The binder, a nanobody, covered a β-sheet face of the small ribosomal subunit protein bS6 from the Terrabacteria group, along with the neighboring loops and C-terminal tail. This surface mixed aliphatic and aromatic side chains with charged ones.

Target sequence: MRKYETVFIVNPDLDDEATEAVVEKILDTINNTKGEVVKADKWGTKKLAYEVQDYKAGYYTVVNFKGEAETVDELERVYRITDTILKFLILKDEE

Starting nanobody: DVQLQASGGGSVQAGGSLRLSCVASQNLSRFQLLGWYRQVPGSQRERVALILFGAPVYAGSVEGRFTISRDNAKNSIYLQMNNLKPEDSAVYYCRAGRTRIYWGQGTQVTVSS

Computed backbone of the complex, before any changes:
Amino acid sequence: MRKYETVFIVNPDLDDEATEAVVEKILDTINNTKGEVVKADKWGTKKLAYEVQDYKAGYYTVVNFKGEAETVDELERVYRITDTILKFLILKDEE
Amino acid sequence: DVQLQASGGGSVQAGGSLRLSCVASQNLSRFQLLGWYRQVPGSQRERVALILFGAPVYAGSVEGRFTISRDNAKNSIYLQMNNLKPEDSAVYYCRAGRTRIYWGQGTQVTVSS
């Protein structure tokens, strides 16, 4: 497995339950593709530098995980099709 | 390959100020994650202040006292640290991410009471 960090921003207008469901979907994606979540750090709602889809803020989560190429490919696919995710990054944390 | 060089650490008394600098070997505009982490011996590195997607975000323990900024013309990021406390003593690392994470060498900050 290789180490990764992903950062994603969730639509700030979701209630707490819906926000948690989006975060859980991302964590489950990692765990279900031969990955291992190391740490999930919920930073909450923060201002954006510019509007994204007419939003001026977003709910930030940072996840450190270990995974395979399959893990990253599926995570990227899920991000792209999940309308409540406004922005994301996936970065290698190795070495 | 990206190289990051951090500087500006030192010793100050509580209540003092320091400004950390980090110079990148490449244009910062290509990075969507830039920031500062710190580490006390025996602990994990902790996030201090980041610029994520162009917006600054701070750890709660430093909010209101620290300011992160960048100067794209100088390929530099800065951390202005005001009202320093002994618990801010740590090795500070700059960090940048584009497709992978790059770390600078640490710079020691020591705050004495």
């Amino acid at each position: 497995m290789r180490k990764y960090e992903t950062v994603f921003i969730v639509n700030p207008d979701l209630d707490d339950e819906a926000t948690e469901a989006v975060v859980e979907k991302i964590l489950d994606t990692i765990n279900n593709t031969k990955g291992e979540v190391v740490k999930a750090d919920k930073w909450g709602t923060k201002k954006l530098a510019y509007e994204v889809q007419d939003y001026k803020a977003g709910y930030y989560t940072v996840v450190n995980f270990k995974g395979e190429a399959e893990t990253v490919d599926e995570l990227e696919r899920v991000y792209r099709i999940t309308d409540t995710i406004l922005k994301f990054l996936i970065l290698k944390d190795e070495e | 390959d990206v190289q990051l060089q951090a500087s500006g650490g030192g010793s100050v008394q509580a209540g003092g100020s320091l400004r950390l600098s980090c110079v990148a070997s490449q244009n910062l505009s290509r990075f969507q994650l830039l920031g500062w982490y710190r580490q006390v011996p025996g602990s994990q590195r902790e996030r201090v202040a980041l610029i994520l997607f162009g917006a600054p975000v701070y750890a709660g323990s430093v909010e209101g006292r620290f300011t992160i900024s960048r100067d794209n013309a100088k390929n530099s990021i800065y951390l202005q640290m005001n009202n320093l406390k002994p618990e801010d003593s740590a090795v500070y690392y700059c960090r940048a991410g584009r497709t992978r994470i790059y770390w600078g060498q640490g710079t020691q900050v020591t705050v004495s009471s």

Both the complexes and the binding outcomes described here were computed, and none was measured. Residues are numbered sequentially along each chain, not by an antibody scheme. Each variant was compared with the template, the best design up to that point.

## Variant 1: positions 52, 53 and 55

Leu52→Val + Phe53→Trp + Ala55→Val reworked CDR2. On the target, Leu52 had touched Val7, Trp43 and Tyr60; Phe53 had touched Ile9, Lys87, Phe88 and Leu89; and Ala55 had touched Leu48 and Ala49. Predicted binding moved upward, and the variant became the template.

Val52 gave up target Trp43, but Trp53 additionally reached target Val7, and Val55 target Tyr60. The binder's Tyr37 and Trp103 gained hydrogen bonds to target Glu5 and Asp93, respectively. Fuller hydrophobic coverage probably helped, though no substitution could yet be credited alone.

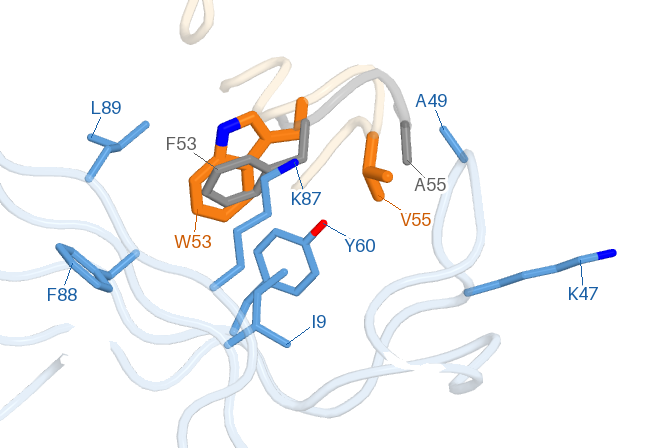
Phe53→Trp and Ala55→Val near target Ile9, Ala49, Tyr60 and Leu89, with old side chains gray, new ones orange and target residues blue. The close-ups each come from a single predicted structure, whose polar contacts are dashed; the description keeps to bonds found in a majority of the models.

## Variant 2: positions 57 and 98

Val57→Thr + Arg98→Thr replaced a CDR2 residue resting on target Trp43 and Lys46 and a CDR3 residue grazing target Leu91. The modeled interaction was essentially unaffected, so the template stayed.

Both threonines kept their predecessors' contacts, while nearby hydrophobic contacts shuffled. Threonine resembles valine in shape, which may explain the tolerance at 57.

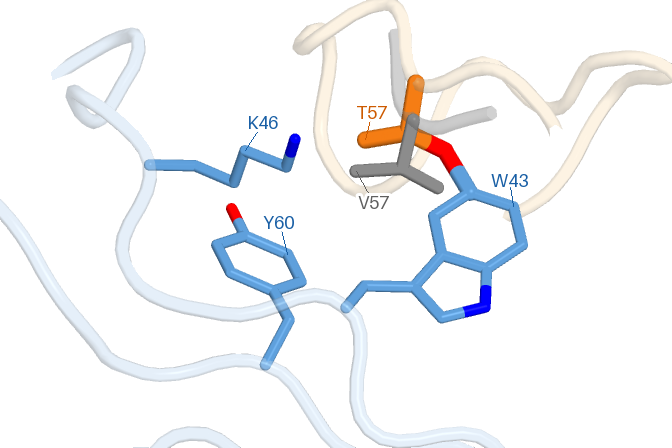
Val57→Thr beside target Trp43, Lys46 and Tyr60.

## Variant 3: position 53

Trp53→Phe restored the original residue where the indole had spanned target Val7, Ile9 and Lys87 through Leu89. Binding-wise, the variant was predicted to be impaired, and it was dropped.

Phenylalanine kept every partner except target Val7. This isolated change suggested that the larger ring system filled the hydrophobic patch better.

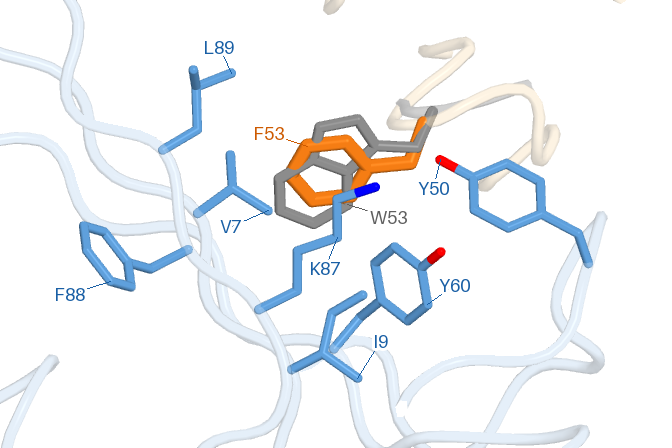
Trp53→Phe among target Val7, Ile9, Lys87, Phe88 and Leu89.

## Variant 4: positions 53, 57 and 99

Trp53→Asn + Val57→Thr + Thr99→Leu altered the indole on that patch, the valine against target Trp43 and Lys46, and a CDR3 residue whose backbone hydrogen-bonded to that of target Lys92. The binder showed a large predicted loss in affinity and was discarded.

It could not be placed reliably on the target. Since Thr57 had been tolerated earlier, the small, polar Asn53 was the likeliest cause, although Leu99 could have contributed.

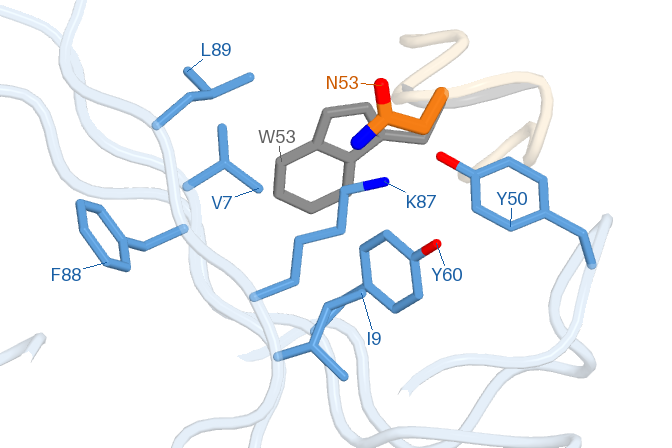
Trp53→Asn near target Val7, Ile9 and Leu89, with the variant superimposed on the template's pose.

## Variant 5: positions 57 and 97

Val57→Ile + Gly97→Lys enlarged the residue against target Trp43 and Lys46, and a CDR3 glycine that just brushed target Leu91. Built from the template, this variant was the weaker predicted binder and was set aside.

Ile57 added target Tyr60 and Lys97 leaned on target Leu91. However, the binder's Gln32 left target Leu89, its Leu50 left target Trp43, and position 99 lost its backbone hydrogen bond. The added bulk may have shifted the binder.

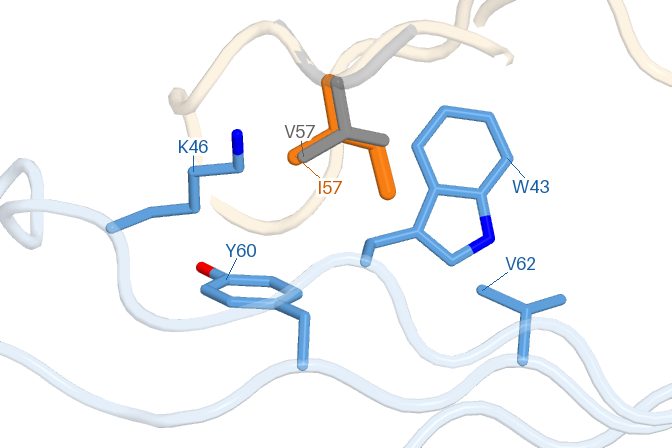
Val57→Ile near target Trp43, Lys46, Tyr60 and Val62.

## Variant 6: positions 53, 95 and 98

Trp53→Asp + Arg95→Tyr + Arg98→Trp replaced the indole on the hydrophobic patch, a CDR3 arginine salt-bridged to target Glu5, and the arginine skimming target Leu91. Computed binding went sharply downward, and the template was kept.

Asp53 formed a salt bridge with target Lys87 but abandoned the rest of the patch. Tyr95 and Trp98 made only glancing contact. The new ion pair apparently could not repay the lost hydrophobic burial and the broken Glu5 bridge.

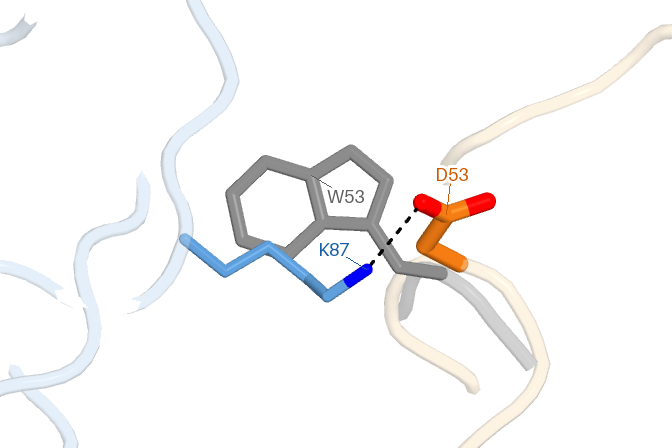
Trp53→Asp beside target Lys87, with the template superimposed on the variant's pose.

## Variant 7: position 97

Gly97→Leu added a side chain where glycine had scarcely met target Leu91. The predicted interaction suffered, and the substitution was not retained.

Leu97 nestled against target Leu89 and Leu91, but the binder's Gln32 and Leu33 lost those same partners. As with Lys97, the binder's Leu50 also left target Trp43. Despite some gains elsewhere, a bulky residue here seemed to displace existing contacts.

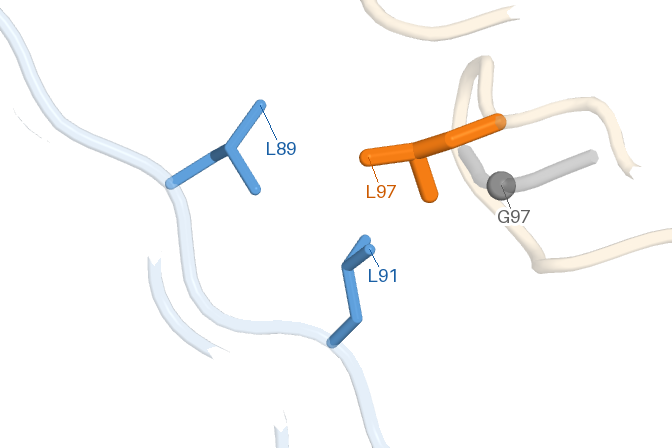
Gly97→Leu next to target Leu89 and Leu91.

## Variant 8: positions 33, 99 and 101

Leu33→Arg + Thr99→Ile + Ile101→Val changed CDR1 and CDR3. Leu33 had lain against target Leu91, and Ile101 against target Glu5, Leu91 and Asp93. Both Thr99 and Ile101 had made backbone hydrogen bonds to target Lys92. Predicted binding was severely impaired, and the variant was rejected.

Modeling gave no trustworthy arrangement of the complex. Placing a charge beside target Leu91 while trimming Ile101 may have been costly, but the substitutions could not be separated.

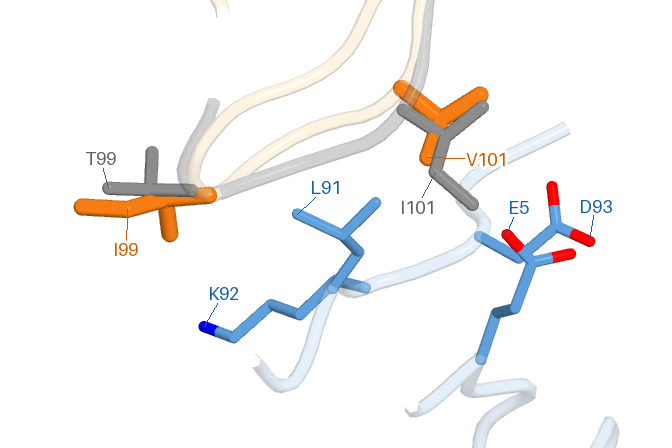
Ile101→Val and Thr99→Ile with target Glu5, Leu91, Lys92 and Asp93.

## Variant 9: positions 99 and 100

Thr99→Asp + Arg100→Ser replaced the threonine backbone-bonded to target Lys92 and a CDR3 arginine that touched Lys92 and salt-bridged target Glu94. Predicted affinity was at parity with the template, which remained in place.

Asp99 preserved the backbone bond, which needs no particular side chain, and Ser100 hydrogen-bonded to target Glu94. The arginine's salt bridge appeared dispensable.

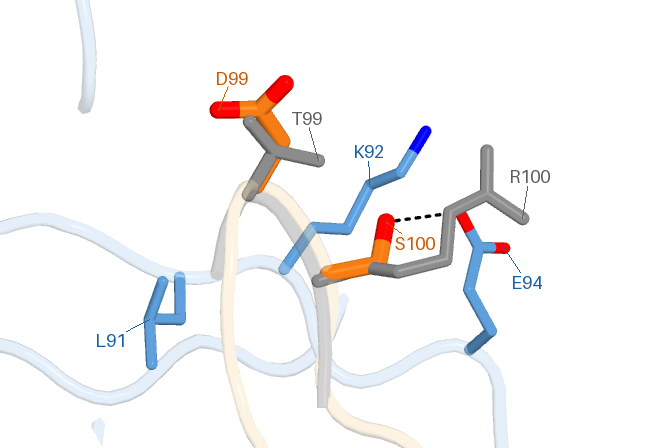
Arg100→Ser and Thr99→Asp near target Leu91, Lys92 and Glu94.

## Variant 10: positions 55 and 101

Val55→Ile + Ile101→Val lengthened the residue touching target Leu48, Ala49 and Tyr60, and shortened the one touching target Glu5, Leu91 and Asp93. The variant bound more weakly in the prediction and was not carried forward.

Ile55 found no new partner, and Val101 no longer reached target Glu5. The binder's Gln32 and Val52 lost target Leu89 and Tyr60, respectively. Either size change could have disturbed the fit.

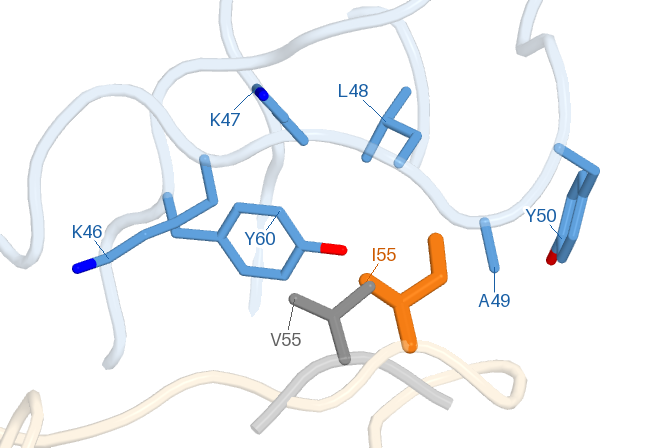
Val55→Ile among target Lys46, Leu48, Ala49 and Tyr60.

## Variant 11: positions 33 and 58

Leu33→Gln + Tyr58→Arg exchanged the leucine on target Leu91 and a CDR2 tyrosine at the fringe of target Trp43. Predicted binding moved in neither direction, and the template stood.

Gln33 still touched target Leu91 and added a hydrogen bond to target Glu5, while Arg58 stayed peripheral. The bond perhaps only offset the cost of burying a polar group.

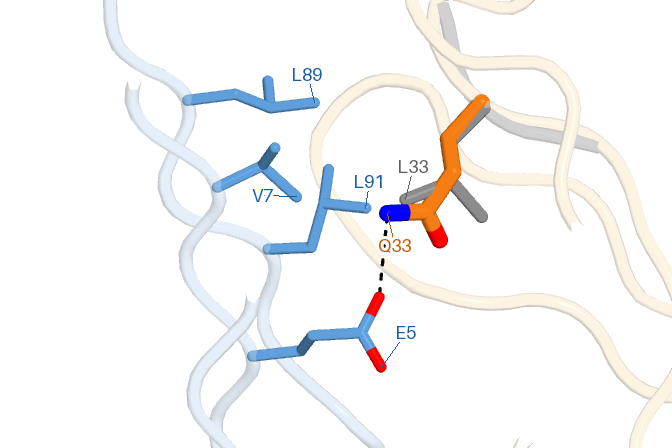
Leu33→Gln with target Glu5, Val7, Leu89 and Leu91.

## Variant 12: position 52

Val52→Phe put an aromatic ring where valine had contacted target Val7 and Tyr60. The modeled interaction suffered heavily, and the variant was dropped.

Phe52 extended to target Ile9, Lys87, Phe88 and Leu89, while the binder's Trp53 lost Ile9 and Phe88. The hydrogen bond from binder Tyr37 to target Glu5 also vanished. The neighboring aromatics probably competed for the same patch.

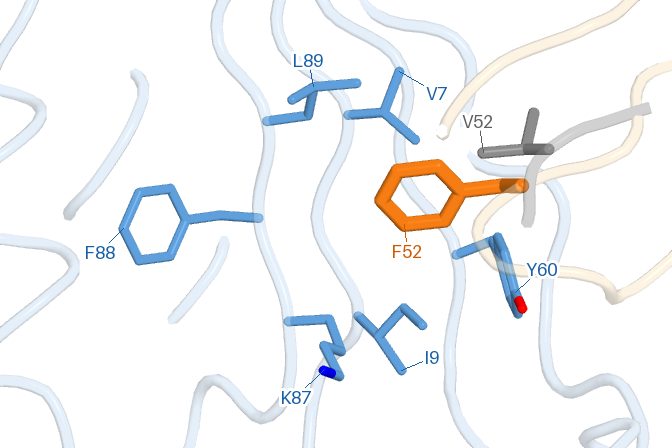
Val52→Phe among target Val7, Ile9, Tyr60, Phe88 and Leu89.

## Variant 13: position 100

Arg100→Thr removed the arginine that lay along target Lys92 and paired with target Glu94. Binding was predicted to be about unchanged, so the template was retained.

Thr100 simply rested against target Glu94. This supported the view that the salt bridge contributed little, as is common for ion pairs exposed to water.

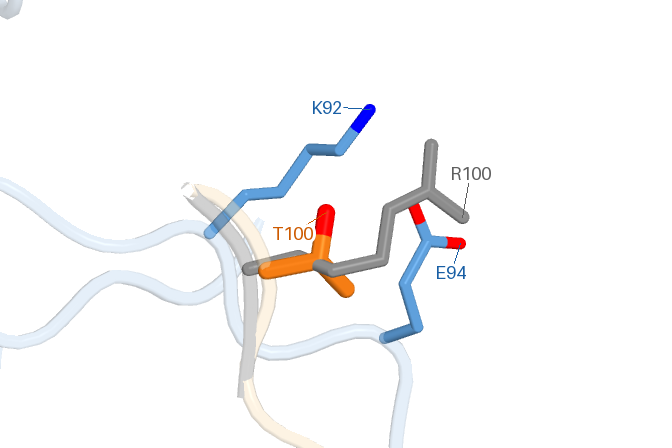
Arg100→Thr beside target Lys92 and Glu94.

## Variant 14: positions 99 and 100

Thr99→Glu + Arg100→Ile revisited the backbone partner of target Lys92 and the salt-bridge partner of target Glu94. The binder showed a predicted gain in affinity and became the new template.

Glu99 kept the backbone bond, and Ile100 only skimmed target Lys92 and Glu94. The contacts did not explain the gain. Nor was charge alone a sufficient explanation, since Asp99 with Ser100 had been neutral.

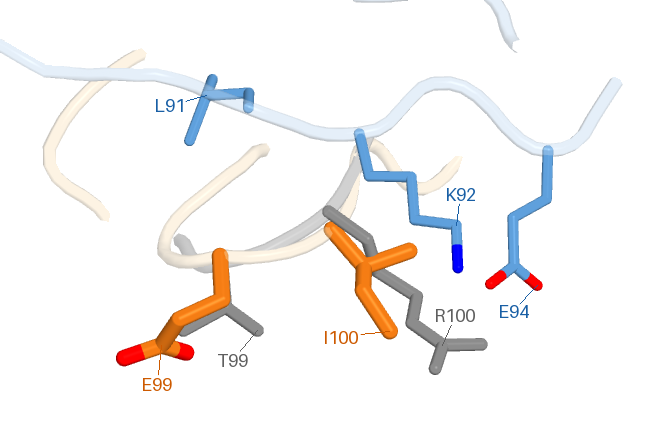
Thr99→Glu and Arg100→Ile near target Leu91, Lys92 and Glu94.

## Variant 15: positions 50 and 95

Leu50→Phe + Arg95→Tyr replaced a CDR2 leucine on target Trp43 and the arginine bridging to target Glu5. The variant was modeled as neither stronger nor weaker, and it was not adopted.

Phe50 added target Val62, while Tyr95 hardly reached target Glu5. Either extra packing balanced the lost salt bridge or neither mattered much. This made Asp53 a stronger suspect in variant 6.

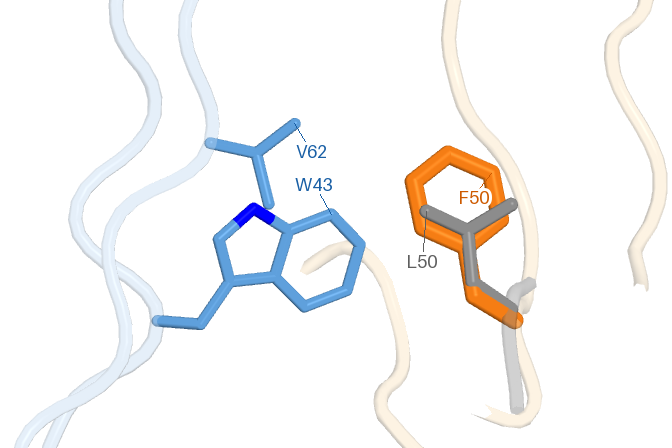
Leu50→Phe against target Trp43 and Val62.

## Variant 16: position 58

Tyr58→Phe removed the hydroxyl from a ring that only grazed target Trp43. Computed binding showed no clear movement, and the template stayed.

Phe58 was equally remote. Like Arg58 earlier, it suggested that this position lay too far out to matter much.

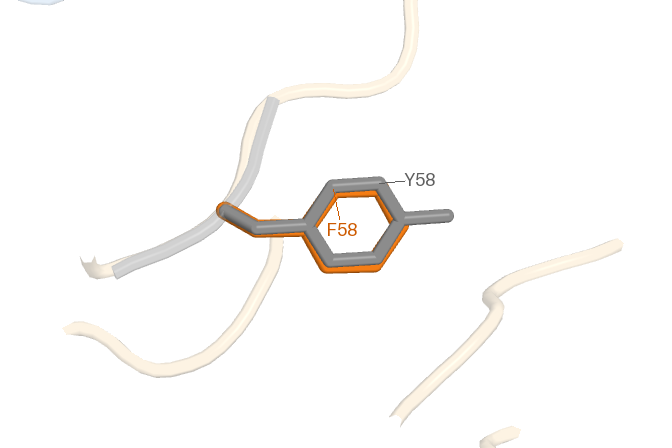
Tyr58→Phe, with no target residue near enough to be drawn.

## Variant 17: position 52

Val52→Pro changed the residue touching target Val7 and Tyr60. The predicted interaction benefited, and this variant took over as the template.

Pro52 kept only target Tyr60, but the binder's Leu33, Leu50 and Ile101 picked up target Leu89, Val62 and Glu5, respectively. A compact, rigid residue may have let the surrounding surface settle closer.

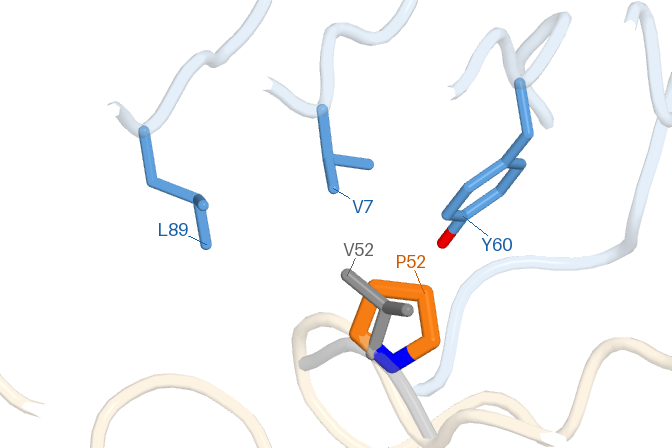
Val52→Pro near target Val7, Tyr60 and Leu89.

## Variant 18: positions 52 and 57

Pro52→Val + Val57→Asp reversed the proline on target Tyr60 and put an acid where valine had touched target Trp43 and Lys46. Binding-wise, the prediction improved, and the variant became the template.

Val52 contacted target Val7, Trp43 and Tyr60, with a backbone hydrogen bond to Tyr60. Asp57 kept valine's partners and formed a salt bridge with target Lys46, although some polar contacts elsewhere were lost. This sequence differed from variant 14 only by Asp57, so the gain over that design traced to the aspartate, probably through charge pairing.

## What the target wanted

Variant 18 was the best design overall, with a confidently modeled interface and far better predicted binding than the start. It carried Leu52→Val + Phe53→Trp + Ala55→Val + Val57→Asp + Thr99→Glu + Arg100→Ile.

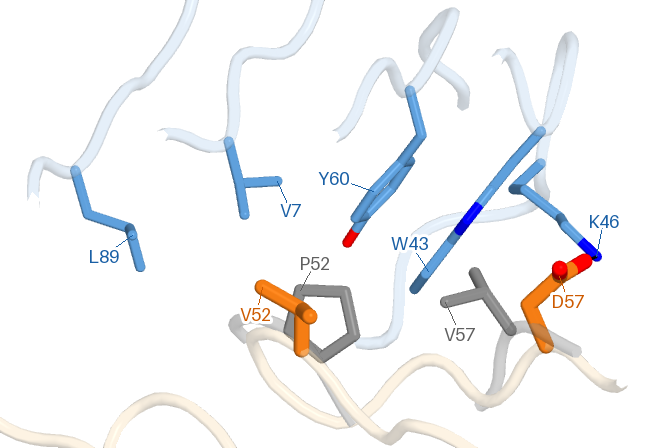
Pro52→Val and Val57→Asp with target Val7, Trp43, Lys46 and Tyr60.

Final nanobody: DVQLQASGGGSVQAGGSLRLSCVASQNLSRFQLLGWYRQVPGSQRERVALIVWGVPDYAGSVEGRFTISRDNAKNSIYLQMNNLKPEDSAVYYCRAGREIIYWGQGTQVTVSS

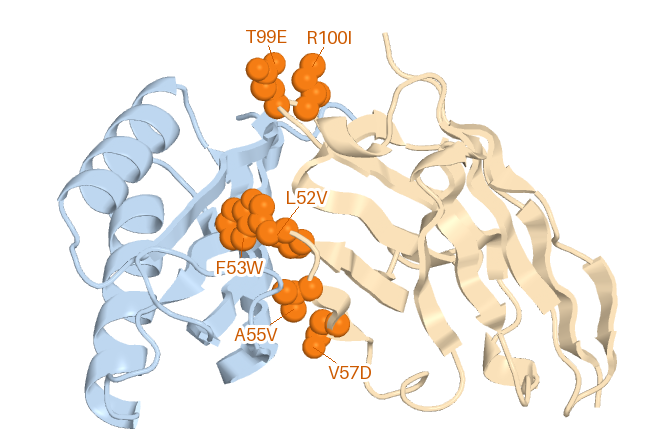
The whole final complex, with the target pale blue, the binder pale orange and side chains that differ from the start as orange spheres.

The predictions favored a large aromatic at binder position 53, preferably tryptophan, covering target Val7, Ile9 and Lys87 through Leu89. Beside it, they favored a compact valine or proline at 52, valine at 55 near target Leu48 and Tyr60, and aspartate at 57 facing target Lys46.

In CDR3, the favored designs kept glycine at 97, isoleucine at 101 against target Leu91, and backbone hydrogen bonds from 99 and 101 to target Lys92. Glu99 and Ile100 were favored as a pair. Binder Arg47 and Arg95 paired with target Asp41 and Glu5, respectively, though Arg95 appeared replaceable, and positions 58 and 100 tolerated varied side chains.

The predictions argued against small polar residues at 53, an aromatic at 52, bulk at 97 and, less certainly, shortening Ile101. Above all, they disfavored new contacts made by displacing a well-placed neighbor.